# A nanobody against an Acidithiobacillus sulfotransferase

The target was a sulfotransferase family protein from Acidithiobacillus, possibly a single domain of it.

Target sequence: MVYFDQSKRLLFIHNPKTGGSSIRRILSLHDHGNARFIHVSTYELKDCILQELWDQYFIFAMVRNPWQRIVSLYYYHRSVGYARWAGLTDHHLLARYYNFSEWMDFNLKHEKSIWFGIPQNIWIDGVPNVGMYESFDDFISSICQKFDVVYENIVVNKGEADQSTYKDHFVKQEHIDYIGKIDHVIIDRFGYSF

Starting nanobody, numbered sequentially like the target: QVQLVESGGGLVQPGGSLRLSCAASGSSSSSKTMGWYRQAPGKQRELVAHILRSGYIAYADSVKGRFTISRDNAKNTVYLQMNSLKPEDTAVYYCNEIRVKGGYYFGEDAEYEESWGQGTQVTVSS

Predicted complex (target, then binder):
Amino acid sequence: MVYFDQSKRLLFIHNPKTGGSSIRRILSLHDHGNARFIHVSTYELKDCILQELWDQYFIFAMVRNPWQRIVSLYYYHRSVGYARWAGLTDHHLLARYYNFSEWMDFNLKHEKSIWFGIPQNIWIDGVPNVGMYESFDDFISSICQKFDVVYENIVVNKGEADQSTYKDHFVKQEHIDYIGKIDHVIIDRFGYSF
Amino acid sequence: QVQLVESGGGLVQPGGSLRLSCAASGSSSSSKTMGWYRQAPGKQRELVAHILRSGYIAYADSVKGRFTISRDNAKNTVYLQMNSLKPEDTAVYYCNEIRVKGGYYFGEDAEYEESWGQGTQVTVSS
């Protein structure tokens, strides 16, 4: 998903589960008036009309520790908010009433949920300004300062579970290894580890 | 509209076996999730097992390897085979059905219904 402010020439490429809801509120970003950008990567964006605007915009995206990010996706599927719009899906029931390992095994062996198994590099490759979720305040406050936006102390997404304990969800080495394999590019580029 | 009737409970010695049945009447033809829960005296209702709409089966850790859930779609019935029963398994066992009603598309306006049976007592005593 792509969000932008034309007056500021600010463009956010939304990598899922990297604080996008908070960023959109802090910077007052919208996706109004251009349905072509609903599901875009950097490559799709560069192939579109927006290529002429690429040099005129401050274009940014976020990355996140891959293992922490997949735990965030698990809690998204567990949430009541997800169930209200998607229903009592198998992903919801496994995340809500069982555990992370059951939810991971279902994604790997039966049916992948949206965004599961997609490398983060799909959203961030070729993006000029990439921030790390682990340094969210520093990165976003610098953007706010650059564009004369007041950085309000908005609480980061409380719908996510305790992020400092993400490792406790991983009881199977194969799950750790799978995520490491999928996101190896950003792991190497940003120095992430489990 | 949907009525769930559990049967097969009773008194059994530790190490014994029981097979619970849950027959649904008035059910729709839509895909559904069926499960078993239990409630011991003075405790909260807890999950036992599910058979999901996809046919995927999941168990609570406390019953893995001892209990088996299965479904007979022709009879609209779900079963819980309980082996190697322990005194800790003593509870009222409830059958549960979850169906999507209206809002068949994913997203806004999706509604779901839960149906519960009245329960069947399982007592495991020495």
């Amino acid at each position: 998903m792509v969000y932008f402010d034309q007056s500021k020439r600010l463009l956010f490429i939304h990598n899922p589960k990297t604080g996008g809801s908070s960023i959109r509120r802090i910077l007052s970003l919208h996706d109004h008036g251009n349905a072509r950008f609903i599901h875009v990567s950097t490559y799709e964006l560069k192939d579109c009309i927006l290529q002429e605007l690429w040099d005129q915009y401050f274009i940014f995206a976020m990355v996140r520790n891959p293992w922490q990010r997949i735990v965030s996706l698990y809690y998204y599927h567990r949430s009541v908010g997800y169930a209200r719009w998607a229903g009592l899906t198998d992903h919801h029931l496994l995340a809500r009433y069982y555990n992370f390992s059951e939810w991971m095994d279902f994604n790997l062996k039966h049916e992948k949920s949206i965004w599961f198994g997609i490398p983060q590099n799909i959203w961030i490759d070729g993006v000029p300004n990439v921030g790390m979720y682990e340094s969210f305040d520093d990165f976003i406050s610098s953007i706010c300062q650059k564009f004369d936006v007041v950085y309000e102390n908005i609480v980061v997404n409380k719908g996510e579970a305790d992020q400092s304990t993400y490792k406790d969800h991983f009881v199977k080495q194969e799950h750790i290894d799978y995520i490491g394999k999928i996101d190896h590019v950003i792991i190497d580029r940003f120095g992430y580890s489990f | 509209q949907v009525q769930l009737v559990e049967s097969g409970g009773g008194l059994v010695q530790p190490g014994g076996s029981l097979r619970l049945s849950c027959a649904a009447s008035g059910s729709s033809s839509s895909s559904k999730t069926m499960g078993w829960y239990r409630q011991a005296p003075g405790k909260q209702r807890e999950l036992v097992a599910h058979i999901l709409r996809s046919g995927y089966i999941a168990y609570a850790d406390s019953v893995k390897g001892r209990f088996t859930i299965s479904r007979d779609n022709a009879k609209n019935t779900v079963y819980l085979q309980m082996n190697s029963l322990k005194p800790e398994d003593t509870a009222v066992y409830y059958c549960n059905e979850i169906r999507v009603k209206g809002g068949y598309y994913f997203g806004e306006d999706a509604e779901y219904e839960e149906s519960w049976g009245q329960g069947t007592q399982v007592t495991v005593s020495s």

All structures and effects described here were predicted rather than measured, and real binding may differ.

## CDR2 and the CDR3 loop

Step 1 made S54->K, F106->P and G107->Y in the binder. In CDR2, S54 had hydrogen-bonded to target D90, while the two CDR3 residues only grazed target W85. The predicted binding call was a large loss. The variant could not be placed reliably. Lysine may have disrupted serine's short-range bonds despite its complementary charge, but no mutation was tested alone.

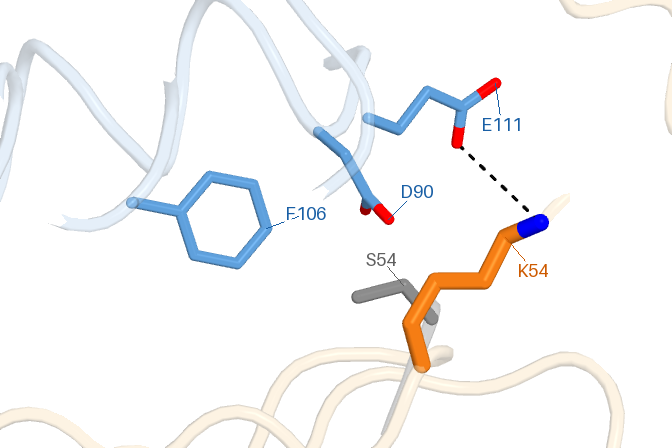
S54->K near target D90, F106 and E111, with the old side chain gray, the new one orange and target residues blue. The close-ups each come from a single predicted structure, whose polar contacts are dashed; the text counts only contacts that most of the models share.

Step 2 combined R53->W, S54->H, Y56->R and I98->L. Binder R53 had bonded to the backbone of target L88, S54 had bonded to D90, and I98 had rested against L88. Binder Y56 had lain against target L94, F106 and H110 and hydrogen-bonded to E102. Carrying these mutations, the nanobody was predicted to bind far more weakly than the baseline, the best design so far. No dependable pose emerged, perhaps because several polar anchors changed together.

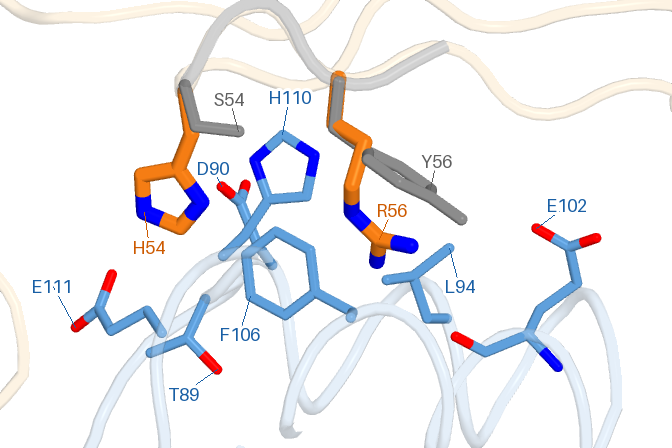
Y56->R and S54->H overlaid on the earlier pose, near target D90, L94, E102, F106 and H110.

Step 3 introduced Y59->K, F106->I and A110->Y at binder positions that brushed target Y98, W85/A86 and R84/W85, respectively. The computed verdict was that binding worsened. The pose became uncertain, which such faint original contacts did not explain.

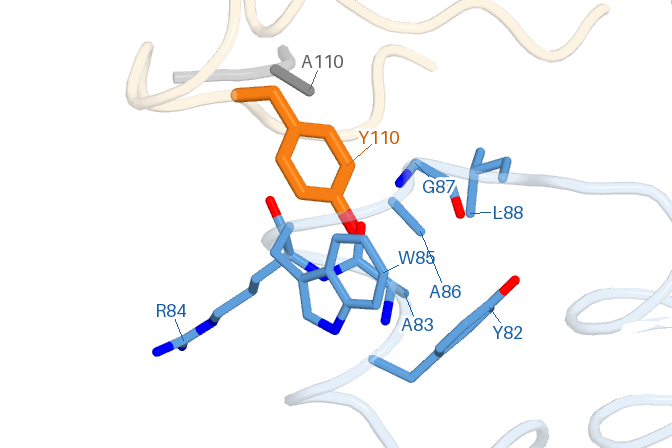
A110->Y overlaid on the earlier pose, near target R84, W85 and A86.

Step 4 made S54->T, Y56->W, A58->L and F106->M. Binder S54 and Y56 had bonded to target D90 and E102, and binder F106 had skimmed W85. Binder A58 had sat against target Y98 and formed a backbone hydrogen bond with it. The modelled call was a heavy loss, with no trustworthy placement. Enlarging three CDR2 side chains at once may have crowded the interface.

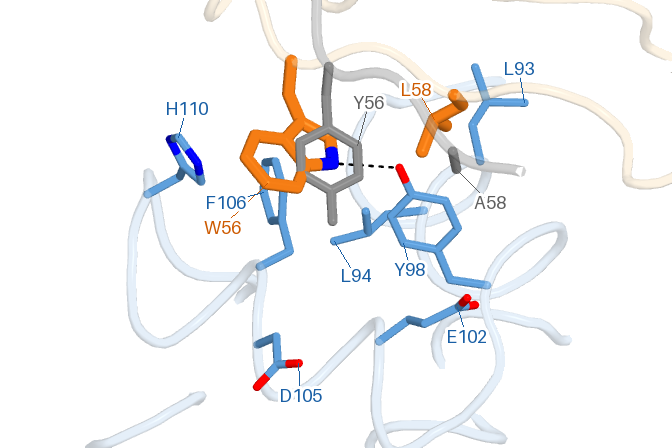
Y56->W and A58->L near target L94, Y98, E102, F106 and H110.

Step 5 brought S54->L, Y56->V, F106->Y and G107->K, again altering the binder's partners for target D90 and E102 and the CDR3 pair near W85. This variant was expected to be a much weaker binder than the baseline. Its position was unresolved. Neither leucine nor valine offers a side-chain hydrogen bond, a possible disadvantage beside acidic residues.

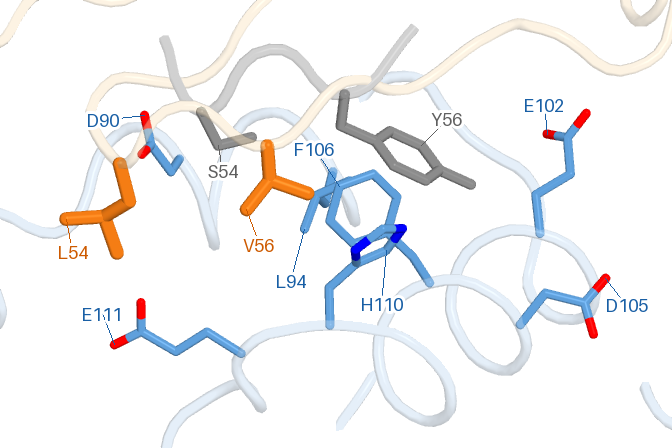
Y56->V and S54->L near target D90, L94, E102, F106 and H110.

## Around target W85 and Y98

Step 6 tested G107->Y alone, at a binder glycine with only glancing contact to target W85. The predicted verdict was that binding held about steady. The tyrosine found no lasting partner, suggesting that this position had room for a ring but nothing to gain from it. The baseline kept glycine.

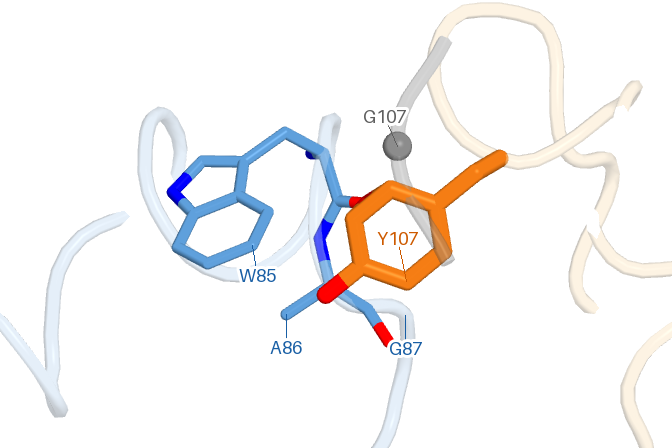
G107->Y near target W85, A86 and G87.

Step 7 combined A58->R, Y59->D, F106->M and G107->Y. Binder A58 had bonded to target Y98, Y59 had grazed it, and the CDR3 pair had lain near W85. The computed call was a large loss, without a credible pose. Since G107->Y had been neutral alone, the other mutations or their combination were probably responsible.

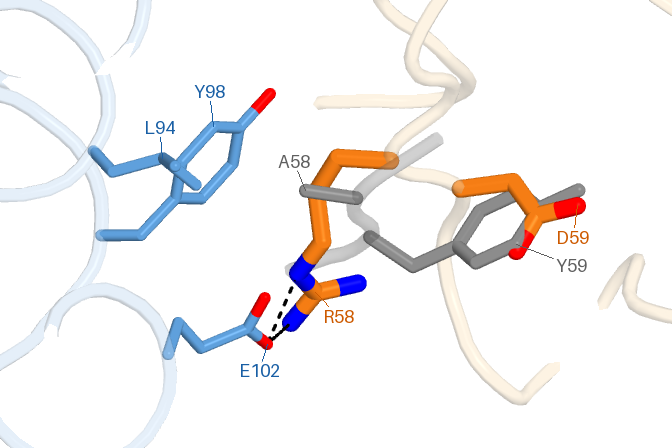
A58->R and Y59->D near target L94, Y98 and E102.

Step 8 made only A58->I, replacing the binder alanine that nestled against target Y98 and bonded to it through the backbone. With isoleucine, the nanobody was predicted to bind far more weakly than the baseline. It could no longer be positioned with confidence. Isoleucine branches right beside the main chain and may have obstructed the close approach that this bond required.

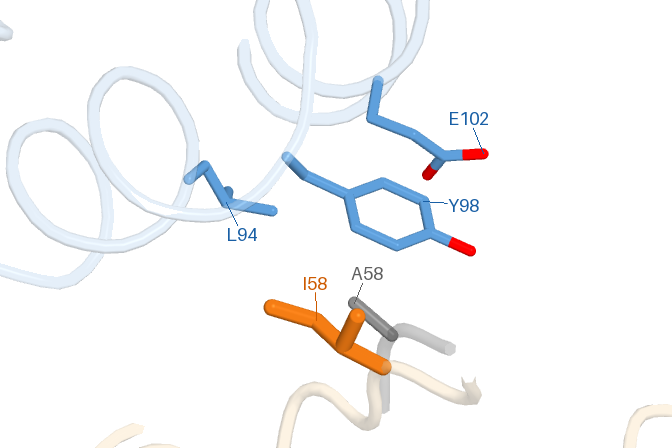
A58->I near target L94, Y98 and E102.

Step 9 made L52->F in CDR2, where the binder's leucine had rested on target D90 and L94. The modelled verdict was that binding improved. Phenylalanine kept those contacts and also reached target L93 and Y98, so its broad ring probably covered this largely hydrophobic surface more fully. The variant became the baseline, although binder S54 now only grazed target D90.

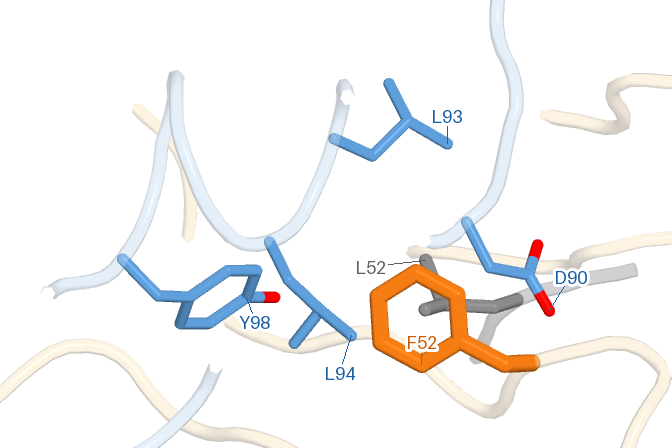
L52->F near target D90, L93, L94 and Y98.

## The CDR3 tip and its neighboring loops

Step 10 joined the reversal F52->L to Y104->M, Y105->F and E108->I. Binder F52 had spanned target D90, L93, L94 and Y98, while the CDR3 residues had lightly touched W85. The predicted call was a large loss, and no reliable pose remained. Losing the ring probably contributed, but the starting design had docked with leucine, so the CDR3 mutations likely mattered too.

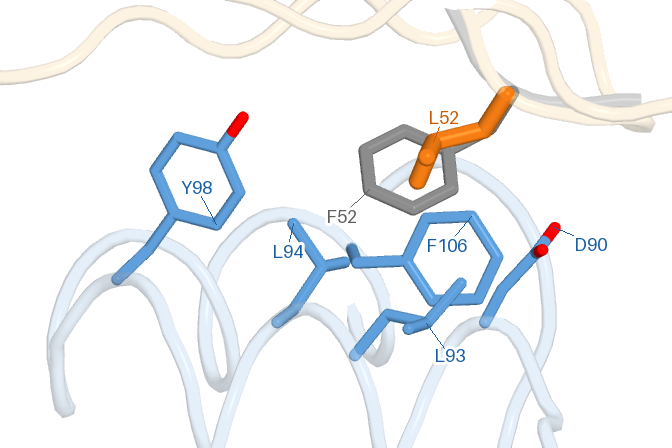
F52->L near target D90, L93, L94 and Y98.

Step 11 made S54->N, Y56->W, Y104->W and Y112->G. Binder S54 and Y104 had made faint contacts, Y56 had occupied its site by target L94, F106, H110 and E102, and Y112 had leaned on target G87 and L88. The resulting nanobody was expected to bind much more weakly than the baseline. Its placement was uncertain. Removing one contacting ring while enlarging another may have unsettled both sites.

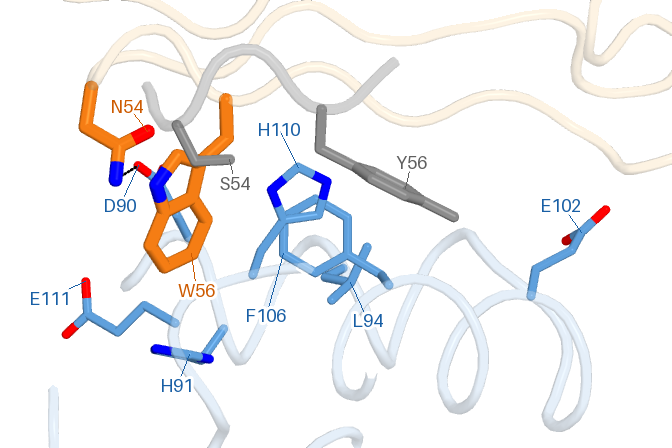
Y56->W and S54->N near target D90, L94, E102, F106 and H110.

Step 12 changed CDR3 with G102->Y, Y104->S, F106->G and E108->R. Binder G102 had no regular partner, Y104 and E108 had brushed target W85, and binder F106 had by now come to graze target I38 and H39. The computed verdict was improved binding, and all four mutations entered the baseline. None of the new residues touched the target consistently, so contacts did not explain the gain. A change in the loop's preferred shape was one possibility.

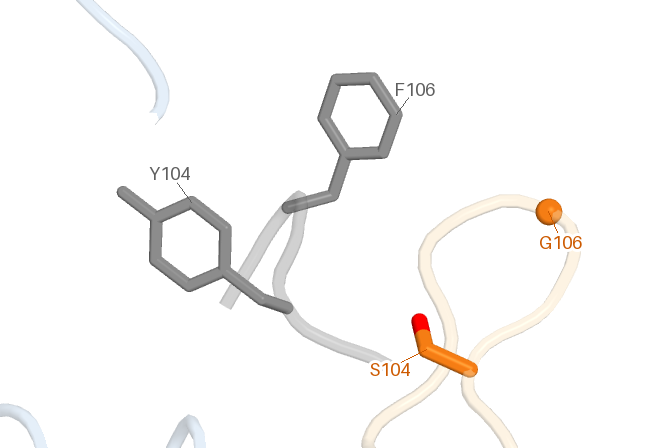
Y104->S and F106->G, with the old binder overlaid on the new pose and no target residue near enough to draw.

Step 13 made S29->I in CDR1, where the binder's serine had no persistent target contact. The modelled call was a loss. Isoleucine likewise found no partner, while binder R53 and S54 regained hydrogen bonds involving target L88 and D90. These contacts did not account for the decline.

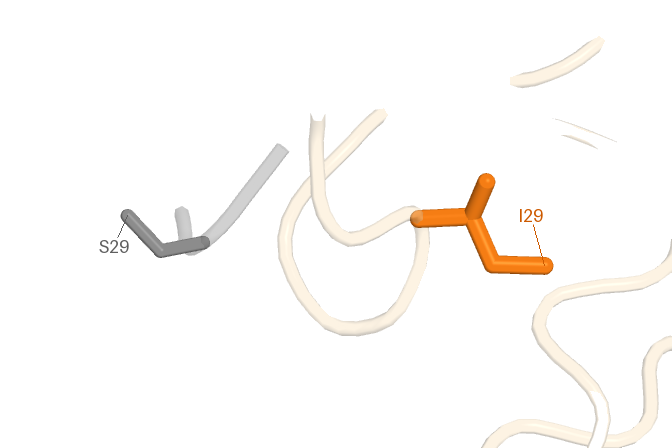
S29->I, with the old binder overlaid on the new pose and no target residue close by.

## Around target L88 and E102

Step 14 combined R53->Y, S54->I, Y59->L and Y112->M. Binder R53 had rested against target D90, S54 and Y59 had skimmed D90 and Y98, and Y112 had covered G87 and L88. Carrying this set, the nanobody was predicted to be a far weaker binder than the baseline. No convincing pose was found. Less polar side chains may have suited target D90 poorly, though no single cause was isolated.

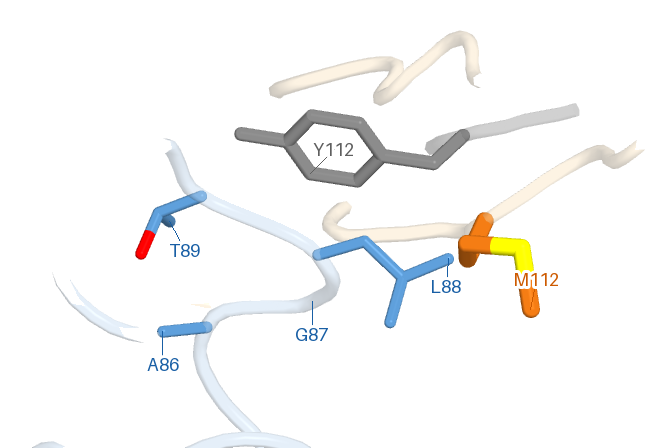
Y112->M overlaid on the earlier pose, near target A86, G87, L88 and T89.

Step 15 made S54->T, I57->L, A58->R and Y112->W. Binder S54 and I57 had grazed target D90 and E102, A58 had bonded to Y98, and Y112 had lain on G87 and L88. The predicted verdict was that binding worsened.

Binder W112 extended over target A86 to T89 and bonded to the A86 backbone. Binder R58 kept the backbone bond to target Y98, showing that a long side chain could fit there, and formed a salt bridge with E102. Meanwhile binder Y56 lost its bond to E102, T54 made only faint contacts and L57 none that lasted. The added contacts did not bring a better outcome, and the reason was unclear.

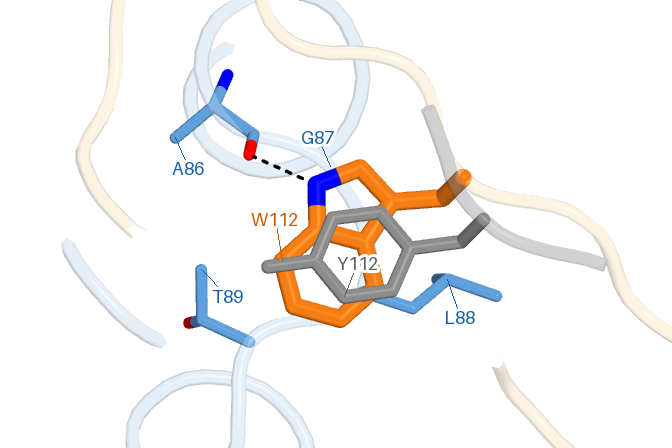
Y112->W near target A86, G87, L88 and T89.

Step 16 introduced Y56->F, Y59->I and Y112->R. Binder Y56 had touched target L94, D105, F106 and H110 and bonded to E102, Y59 had brushed Y98, and Y112 had covered G87 and L88. The computed call was a large loss. Binder F56 kept the packing but had no hydroxyl for target E102, and I59 still grazed Y98. Binder R112 reached only target L88, and F52 slipped off Y98. These losses may have added up.

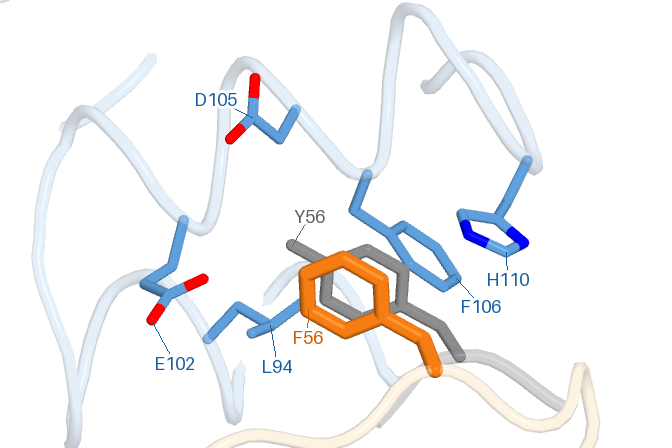
Y56->F near target L94, E102, D105, F106 and H110.

## The periphery of the interface

Step 17 tested Y105->D alone, at a CDR3 tyrosine by then without a steady target partner. With this mutation, the nanobody was expected to bind more weakly than the baseline. The aspartate also lacked a partner, and binder S54 regained a backbone bond to target D90. The contacts offered no explanation.

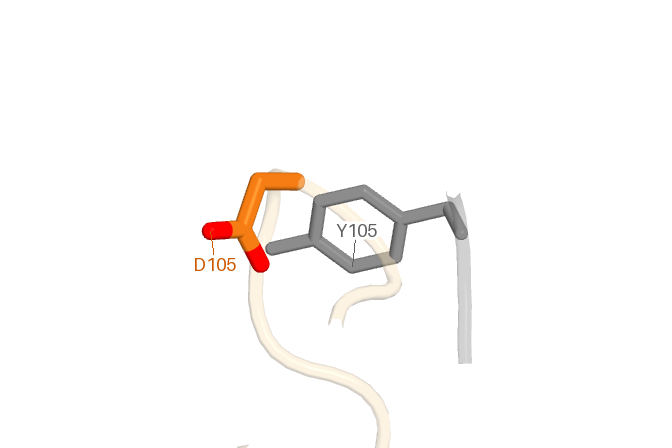
Y105->D, with the old binder overlaid on the new pose and no target residue within drawing range.

Step 18 combined S29->I, I57->L and Y105->D. Of these binder positions, only I57 had touched the target, and then just faintly at E102. The modelled verdict was improved binding, and all three were kept.

None of the new side chains made lasting contact, but the pose shifted. Binder H50 and I98 gained contact with target Y97, while I98 left L93 and Y56 lost its bond to E102. The acidic binder D61 also moved near target E102, a potential repulsion. Because S29->I and Y105->D had each been unfavorable alone, the gain probably depended on I57->L or on the combination.

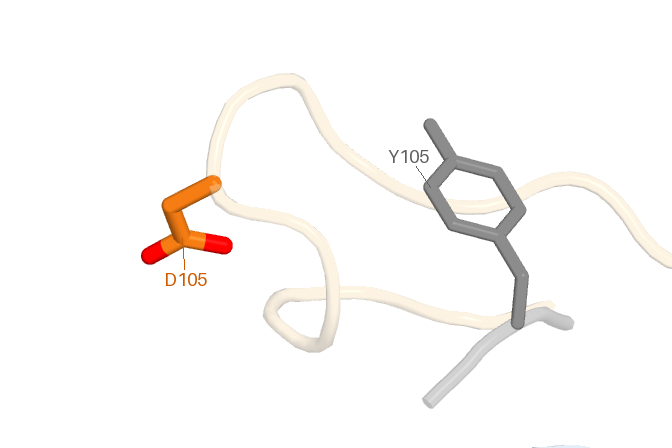
Y105->D in the combined variant, with the old binder overlaid on the new pose and no target residue nearby.

## The interface as a whole

The best design came from step 18 and carried S29->I, L52->F, I57->L, G102->Y, Y104->S, Y105->D, F106->G and E108->R. It was predicted to bind far better than the starting nanobody, with moderate confidence in the modelled interface.

Final sequence: QVQLVESGGGLVQPGGSLRLSCAASGSSISSKTMGWYRQAPGKQRELVAHIFRSGYLAYADSVKGRFTISRDNAKNTVYLQMNSLKPEDTAVYYCNEIRVKYGSDGGRDAEYEESWGQGTQVTVSS

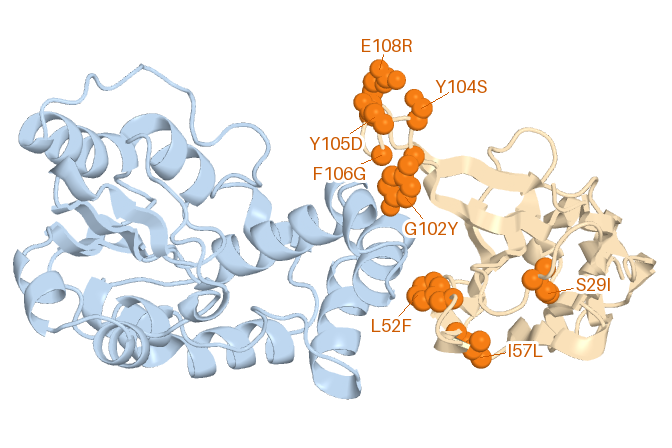
The final complex, with the target pale blue, the binder pale orange and side chains that differ from the start as orange spheres.

The predictions favored hydrophobic and aromatic cover for target L93, L94, Y97 and Y98, supplied by binder T33, L47, H50, F52, Y56 and I98. Phenylalanine at 52 was the only mutation that helped by itself. Binder H50 and the backbone of A58 hydrogen-bonded to target Y98, and the acidic target residues D90 and E102 were met by a small hydroxyl at binder 54 and a lysine at 64.

In the final model, CDR3 covered a neighboring patch. Binder Y102, G107 and A110 met target R84, V100 rested on L88, and Y112 lay against V80, L88 and R96 while bonding to H92.

The predictions argued against isoleucine at binder 58, and favored keeping S54, Y56 and Y112, although these were only ever replaced alongside other mutations. They also cautioned against judging a design by its contacts alone, since extra bonds accompanied some losses and some gains came from residues that made no steady contact when introduced.